The target is a valine--tRNA ligase from a marine sediment metagenome, possibly a single domain of the enzyme.

Target sequence: MRSEMGVAPEKRIDLYLKSPHKEKLNLLRENRSYIANLVRTEKLIIGEKIAKPTGSISSLVDDIDIFIPLKSQRGFDKERKRLKENLATIEKELKNLEKKLLSKDFIRKAPSEIVRKEKKKNSSLRSRAGKLKRMLREIQKI

Starting minibinder sequence: MSILIYPLALLLVPALIKILIKQSAKSSKGGGSRRRSRRRLRRAIERAYRDFVREFRRAARRARRR

A model of the two together, with the target as the first chain:
């Protein structure tokens, strides 16, 4: 019975936020508790001069470097593979559903409610595929 | 066991920082109703985060199943 806010309760990360700009550092420090709670950090380091931790993944936004030390690279690669497989499955389902919705035989023979359900499923799958593609892009920056 | 938190952090932290910077710029320009706008914006961020976590967990579960 885990919280939906949650990644698992035992899973906290260390987060390093580096910027050469004092105004941005002050802003991050003012929101330290908000960031730590929302992201579920164990250690949150905010500073001007931070060396990239060994074995960390990194990102950059508005001149703020973001470093996240990895505890297991092998597990991370496994999750990346899982997301790629899920996306491929959804794209295959989308292709099949689009083929069905273009079929005159299906449109003519199927009840209107069934056709509407399939169109709604198609829209839902497109939204999910988009979200998964964004997740993969962020993971691949590692 | 699960390391799904790292992909979530990579997606959430940049978005959160962009919003904090945008919110700070608005505050320096303005007056009284900005606290209400900031609260509304923070709630929208939290909602988007929850939705994203839900989709990520769903994707991970589907990948484990066949």
């Amino acid at each position: 019975m885990r919280s939906e806010m949650g990644v698992a309760p035992e899973k906290r990360i260390d987060l390093y936020l580096k910027s050469p700009h004092k105004e941005k550092l002050n802003l991050l420090r003012e929101n330290r508790s908000y960031i730590a709670n929302l992201v579920r950090t164990e250690k949150l380091i905010i500073g001007e001069k931070i060396a990239k931790p060994t074995g960390s993944i990194s990102s950059l936004v508005d001149d703020i470097d973001i470093f996240i030390p990895l505890k297991s690279q092998r597990g991370f690669d496994k999750e990346r593979k899982r997301l790629k497989e899920n996306l491929a499955t959804i794209e295959k389902e989308l292709k099949n559903l689009e083929k069905k919705l273009l079929s005159k035989d299906f449109i003519r023979k199927a009840p209107s409610e069934i056709v509407r359900k399939e169109k709604k499923k198609n829209s839902s799958l497109r939204s999910r595929a988009g979200k998964l593609k964004r997740m993969l892009r962020e993971i691949q920056k590692i | 066991m699960s390391i799904l938190i790292y992909p979530l952090a990579l997606l959430l932290v940049p978005a959160l920082i962009k919003i904090l910077i945008k919110q700070s710029a608005k505050s320096s320009k303005g007056g009284g109703s900005r606290r209400r706008s900031r609260r509304r914006l923070r709630r929208a961020i939290e909602r988007a985060y929850r939705d994203f976590v839900r989709e990520f967990r769903r994707a991970a579960r589907r990948a484990r199943r066949r």

All structures and binding effects described here are computed predictions, not experimental measurements.

Provided L12A, I17F, E55F and R57H are present together, the binder's hold on the target is predicted to loosen greatly. In the starting design, binder L12 lies against target L38 and V39, and binder I17 against target V61, I64 and I66. Shrinking one hydrophobic side chain while enlarging the other may spoil the fit of the first helix, but the variant cannot be placed reliably on the target, so the cause stays open. The starting design is retained.

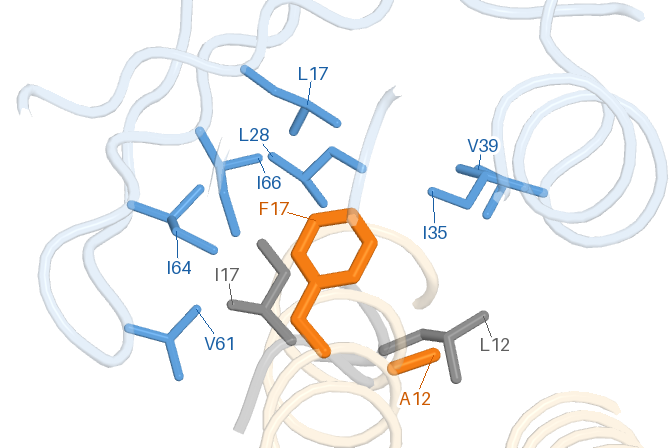
Binder I17F and L12A, with old side chains in gray, new ones in orange, and target residues, including V39, V61, I64 and I66, in blue. Each close-up shows one of several predicted models, with close polar atoms joined by dashes; the description keeps to bonds found in a majority of the models.

Predicted binding after E46M remains comparable to that of the starting design. In the binder's second helix, the glutamate only grazes target Y34 and L38, whereas methionine settles against L38. This added nonpolar contact brings no evident benefit, and the variant is set aside.

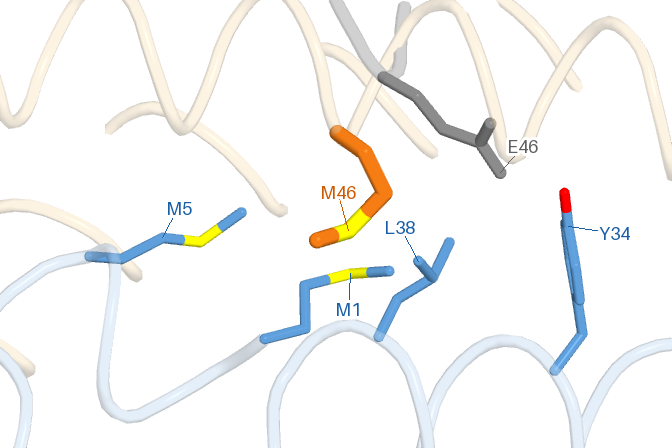
Binder E46M with target M1, M5, Y34 and L38.

In modelled binding, the variant carrying P7R and P14A is improved. Binder P7 contacts target F76 and I139, and binder P14 target V61 and I66; their successors touch the target only lightly. The binder shifts, however, and its L10 gains target S58, S59 and I66 while leaving I142. Proline lacks the backbone amide hydrogen that a regular helix uses, so removing both may let the first helix seat better. Both replacements are carried forward.

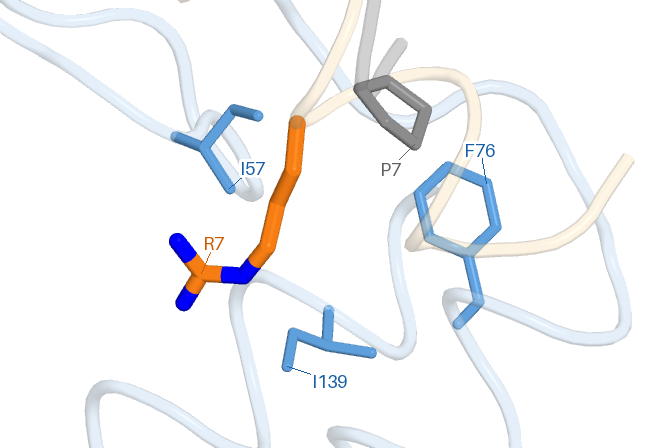
Binder P7R with target I57, F76 and I139.

With L10E and L20R, predicted binding suffers severely. In the best design so far, binder L10 rests on target I57, S58, S59, I66 and I68, and binder L20 on target L27, N31 and I35. The variant has no dependable bound arrangement and is rejected. Burying charges against these largely nonpolar surfaces is probably costly, although the two effects cannot be separated.

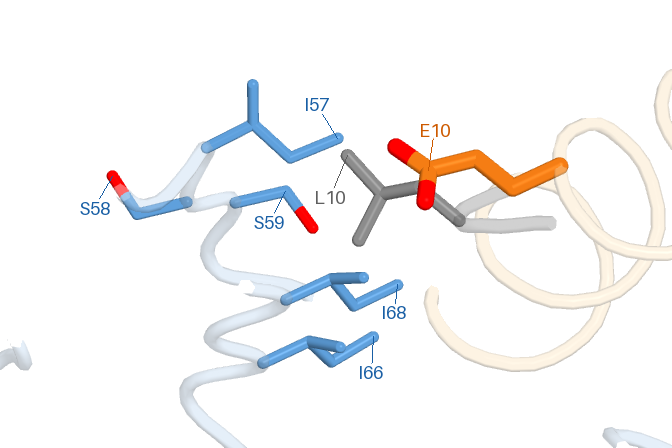
Binder L10E with target I57, S58, S59, I66 and I68.

Against the best design so far, the variant with I3L and A9I is predicted to bind more tightly. Binder position 3 moves from target L70 to F76 and I139, and isoleucine at position 9 reaches target I13, which alanine scarcely meets. Binder Y6 also regains target F76, and binder R7 forms a salt bridge with target E138. Better hydrophobic filling near the start of the first helix is a plausible explanation, and both replacements are kept.

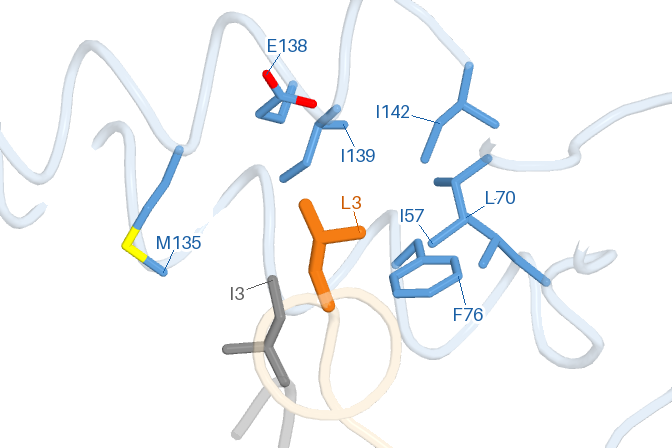
Binder I3L with target residues including L70, F76 and I139.

Provided L20I is the only replacement, the binder's grip is expected to hold steady. Leucine and its isomer both contact target L27, N31 and I35, suggesting that this patch accepts either branching pattern. The best design so far is unchanged.

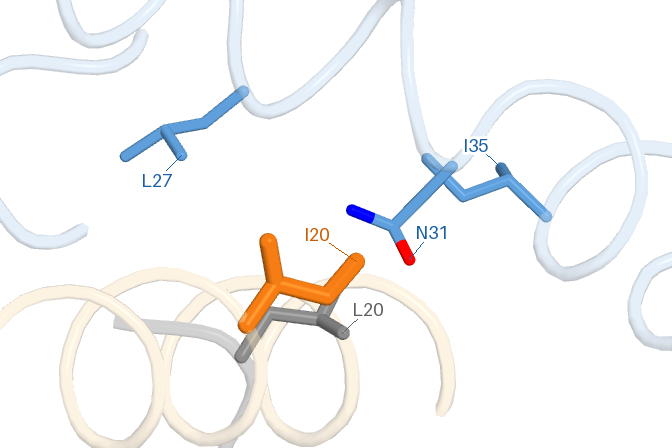
Binder L20I with target L27, N31 and I35.

Computed binding improves after L12F. By this stage binder L12 only brushes target L38, whereas phenylalanine lies against both L38 and V39. The larger aromatic side chain appears to span a gap between the binder's first helix and this target helix. Because the replacement is made alone, the gain can be assigned to it, and it is retained.

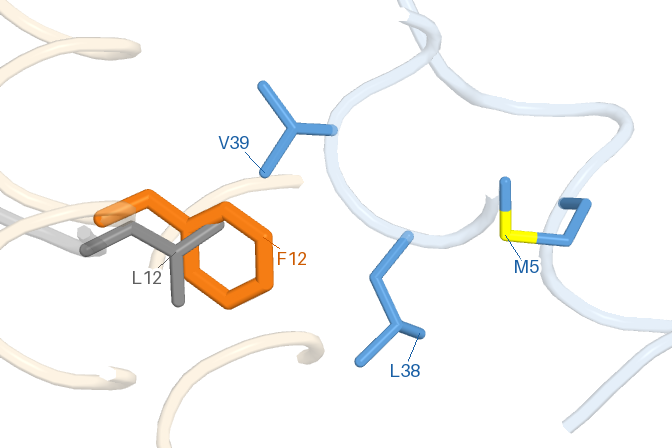
Binder L12F with target M5, L38 and V39.

In predicted binding, the variant combining L20I, I45L and F56Y is improved. Binder I20 reaches target L27 as well as the N31 and I35 that leucine touches in the best design so far. In the second helix, position 45 stays on target Y34 and position 56 on target P9, while binder R42 and Y49 gain target Y34 and L38, respectively. The earlier neutrality of L20I hints at a role for the second helix or for the combination. All three are carried forward.

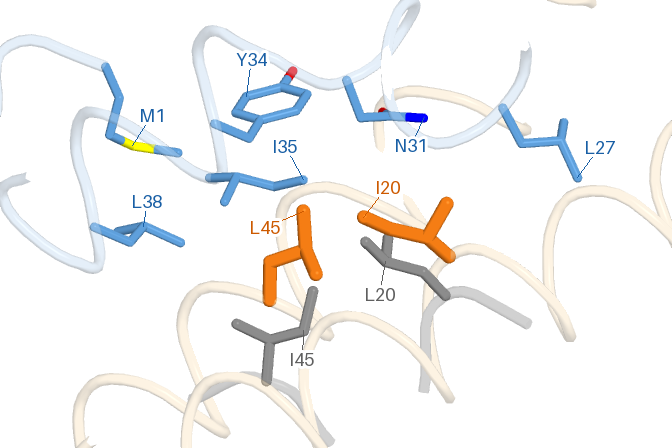
Binder L20I and I45L with target residues including L27, N31, Y34 and I35.

In the case of S2G and L16F, modelled binding suffers. Binder F16 extends beyond leucine's contact with target L38 to Y34 and I35, but binder A14, I17 and I20 lose target V61, I66 and L27, respectively. The ring may displace its neighbours, and glycine may make the start of the helix less stable. Neither replacement is kept.

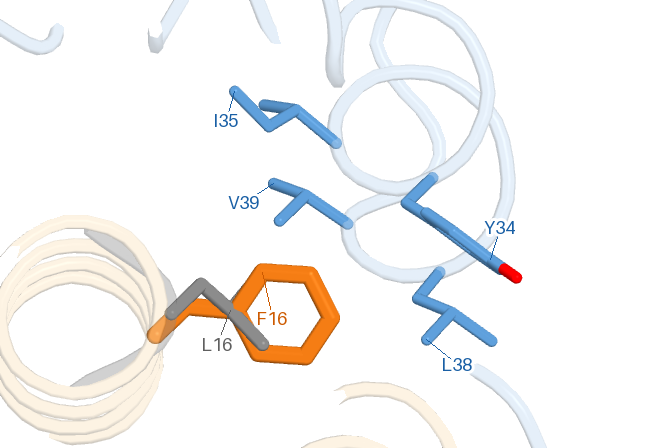
Binder L16F with target Y34, I35, L38 and V39.

Compared with the best design so far, the R42Y and Y49M variant is predicted to bind more weakly. Binder Y42 adds a hydrogen bond to target Y34, but M49 keeps only target L38, where tyrosine also covers target M5. Binder L45 meanwhile slips from target Y34 to L38. The new bond may not repay the disturbed packing, and the variant is dropped.

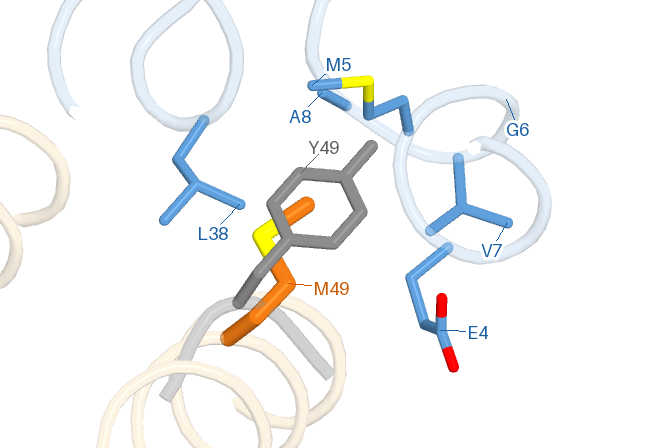
Binder Y49M with target residues including M5, A8 and L38.

Provided L3Y, I20M and R38H are present, the predicted hold on the target stays much the same. Binder Y3 preserves the contacts with target F76 and I139 and adds E79, while M20 covers the same patch as isoleucine. Binder H38 gives up only a glancing contact with target Y34. The main hydrophobic contacts thus appear conserved, and the variant is not adopted.

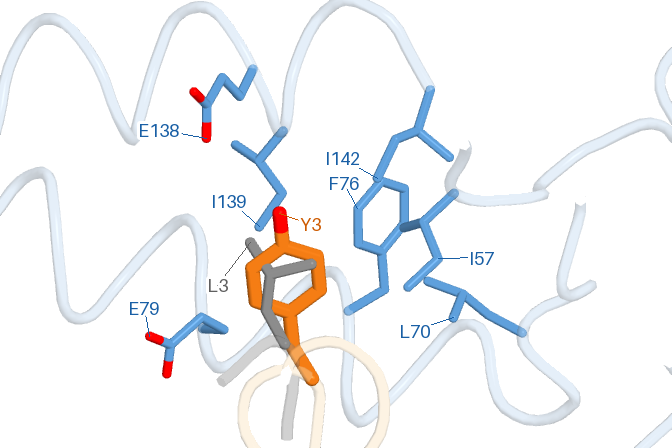
Binder L3Y with target residues including F76, E79 and I139.

After R7L, Q23N, G30R and R66Q, computed binding remains comparable. Binder position 7 exchanges its salt bridge to target E138 for nonpolar contact with target M135 and I139. Binder Q66 hydrogen bonds to target R82, while positions 23 and 30 make no lasting contact. Losses elsewhere, including that between binder Y6 and target F76, may offset the gains. None of these replacements is retained.

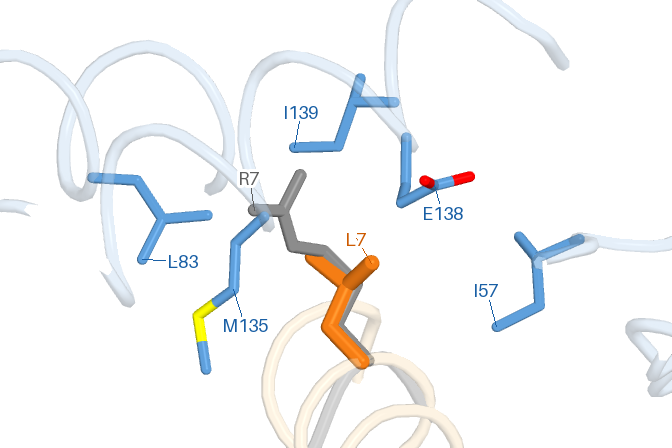
Binder R7L, with the old binder laid onto the new pose, near target M135, E138 and I139.

In modelled binding, the L3W, F12V and R66D variant is severely impaired. Binder W3 adds target M135 and E138 to the contacts of leucine, but V12 no longer reaches target L38 or V39; position 66 is unengaged either way. Given the benefit of L12F, losing that ring is a likely contributor, although the bulk of tryptophan may also matter. The variant is discarded.

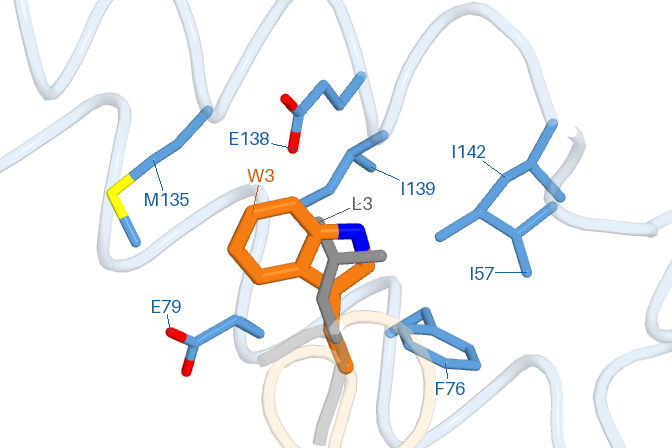
Binder L3W with target residues including F76, M135, E138 and I139.

The I9L and A14F variant and the best design so far are predicted to bind about equally. Binder position 9 stays on target I13, and F14 reaches target L60 in addition to V61. There seems to be room for a ring beside this target strand, but no clear reward for it, and the pair is set aside.

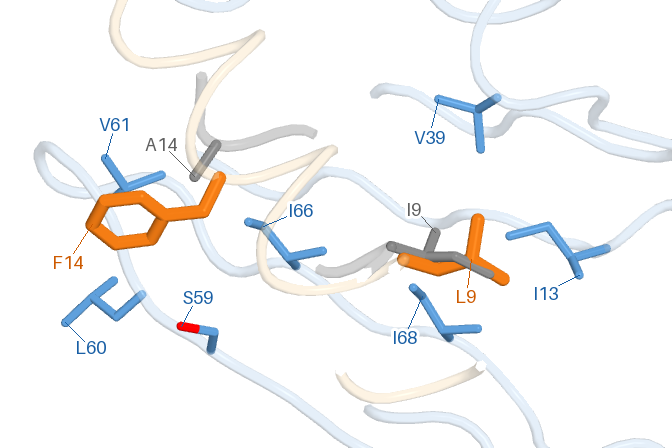
Binder I9L and A14F with target residues including I13, L60 and V61.

With Y6W and R66D present, the binder's grip is expected to stay as it is. Binder Y6 contacts target I68, L70 and F76 and hydrogen bonds to the backbone of target K71. Tryptophan loses that bond and F76 but gains target I13 and I57, apparently an even exchange. Binder D66 again makes no stable contact, which suggests it had little part in the earlier large loss. Neither replacement is kept.

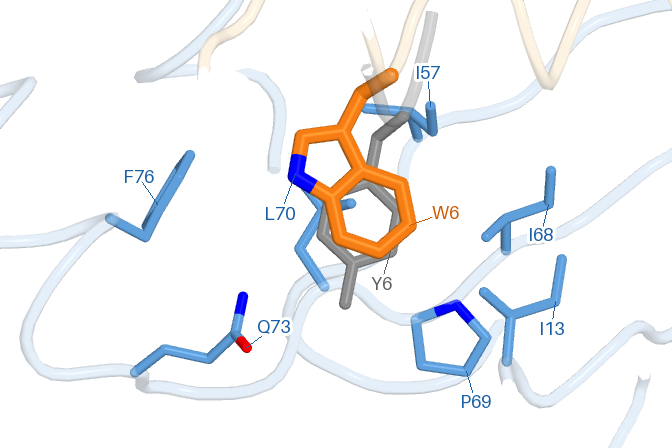
Binder Y6W with target residues including I13, I57, I68, L70 and F76.

Predicted binding improves after I9L, Q23N, R42E and E46M. Binder E42 stays against target Y34 and adds a hydrogen bond to it, a carboxylate being a good acceptor for a phenolic hydroxyl; binder L41 joins the same tyrosine. Binder L9 remains on target I13, N23 is unengaged, and position 46 trades target M1 for a light touch on target L38. The other three replacements have each appeared in neutral variants, so R42E is the likeliest contributor, though it is not isolated. All four are carried forward.

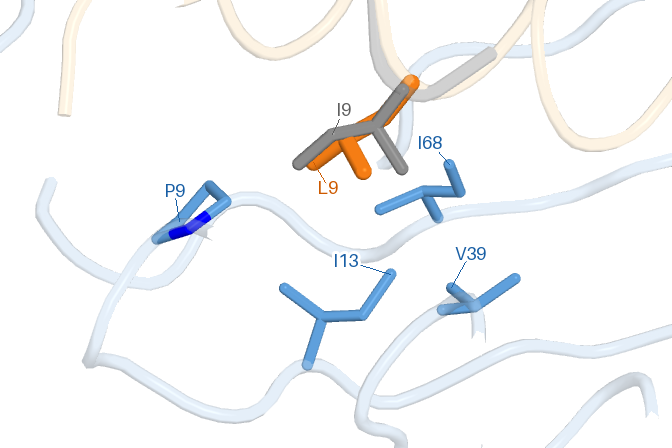
Binder I9L with target P9, I13, V39 and I68.

As for K18R and K26E, computed binding is essentially unaffected. Arginine, like lysine, offers a long side chain to target V61, and the charge reversal at binder position 26 lies outside the stable interface. The best design so far stands.

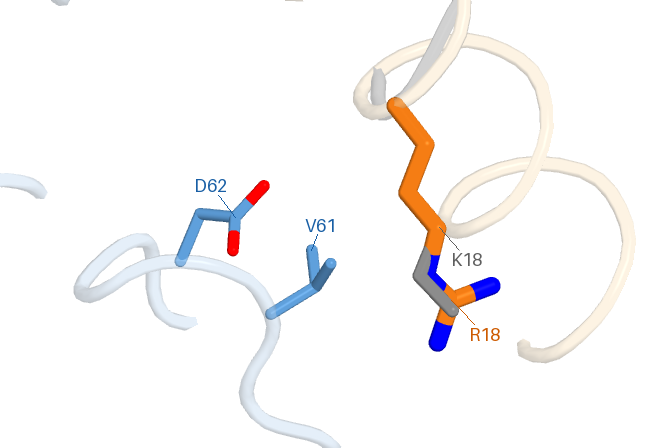
Binder K18R with target V61 and D62.

Relative to the best design so far, the L16F and R38M variant is predicted to bind far more weakly. Binder F16 touches target I35 as well as L38, binder M38 settles on target Y34, and binder Y49 gains a hydrogen bond to the backbone of target V7. These contacts do not explain the loss. Both variants containing L16F fare worse, which casts suspicion on the ring, though it is never tested alone. The variant is rejected.

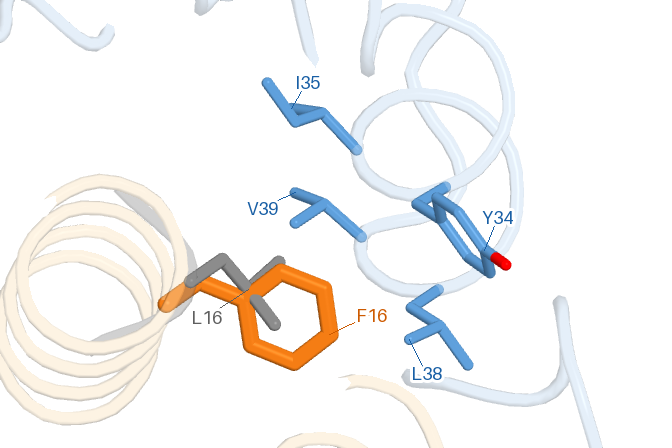
Binder L16F beside target Y34, I35, L38 and V39.

Provided L9V, K18R, K22E and K29R are present, the modelled hold on the target changes little. The shorter V9 only skims target I13, on which leucine rests, and binder R18 again meets target V61. Binder positions 22 and 29 make no persistent contact. Looser packing at position 9 appears tolerable in this combination, but the variant is not adopted.

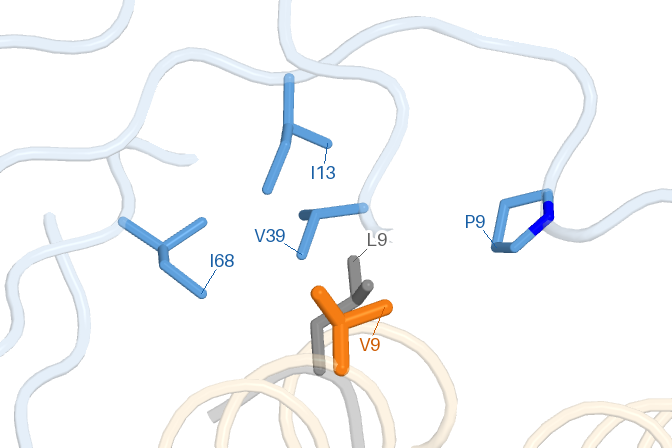
Binder L9V with target P9, I13, V39 and I68.

The best design overall is therefore the variant that introduces I9L, Q23N, R42E and E46M. It differs from the start by I3L, P7R, A9L, L12F, P14A, L20I, Q23N, R42E, I45L, E46M and F56Y, and is predicted to bind far better, with a confidently modelled interface.

Final sequence: MSLLIYRLLLLFVAALIKIIIKNSAKSSKGGGSRRRSRRRLERALMRAYRDFVREYRRAARRARRR

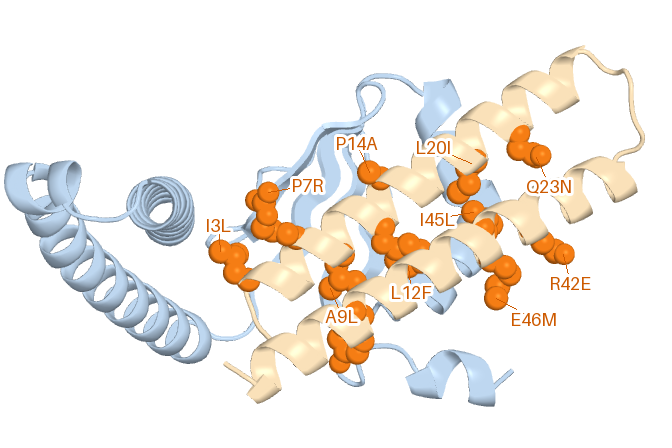
The final complex, with the target in pale blue, the binder in pale orange and side chains that differ from the start as orange spheres.

For this target, the predictions favor a first helix free of prolines at positions 7 and 14 and bearing a long hydrophobic face. Binder L10, V13 and I17 cover the target's strands around I57, V61, I66 and I68. Binder L3 and Y6 meet target F76, binder L9 meets target I13, and binder I20 meets target L27, N31 and I35; these four positions appear to accept some other nonpolar or aromatic side chains. The clearest single preference is for phenylalanine at binder position 12, against target L38 and V39. In the second helix, the favored arrangement surrounds target Y34 with binder L41, L45 and a hydrogen-bonding E42, while aromatic binder residues cover target L38 (Y49) and P9 (F52 and Y56).

The predictions disfavor variants with charges at binder positions 10 and 20, a small side chain at 12, phenylalanine in place of leucine at 16, or R42Y paired with Y49M, although each warning rests on combined replacements. Changes away from the interface show no clear benefit, and additional contacts do not by themselves ensure stronger predicted binding.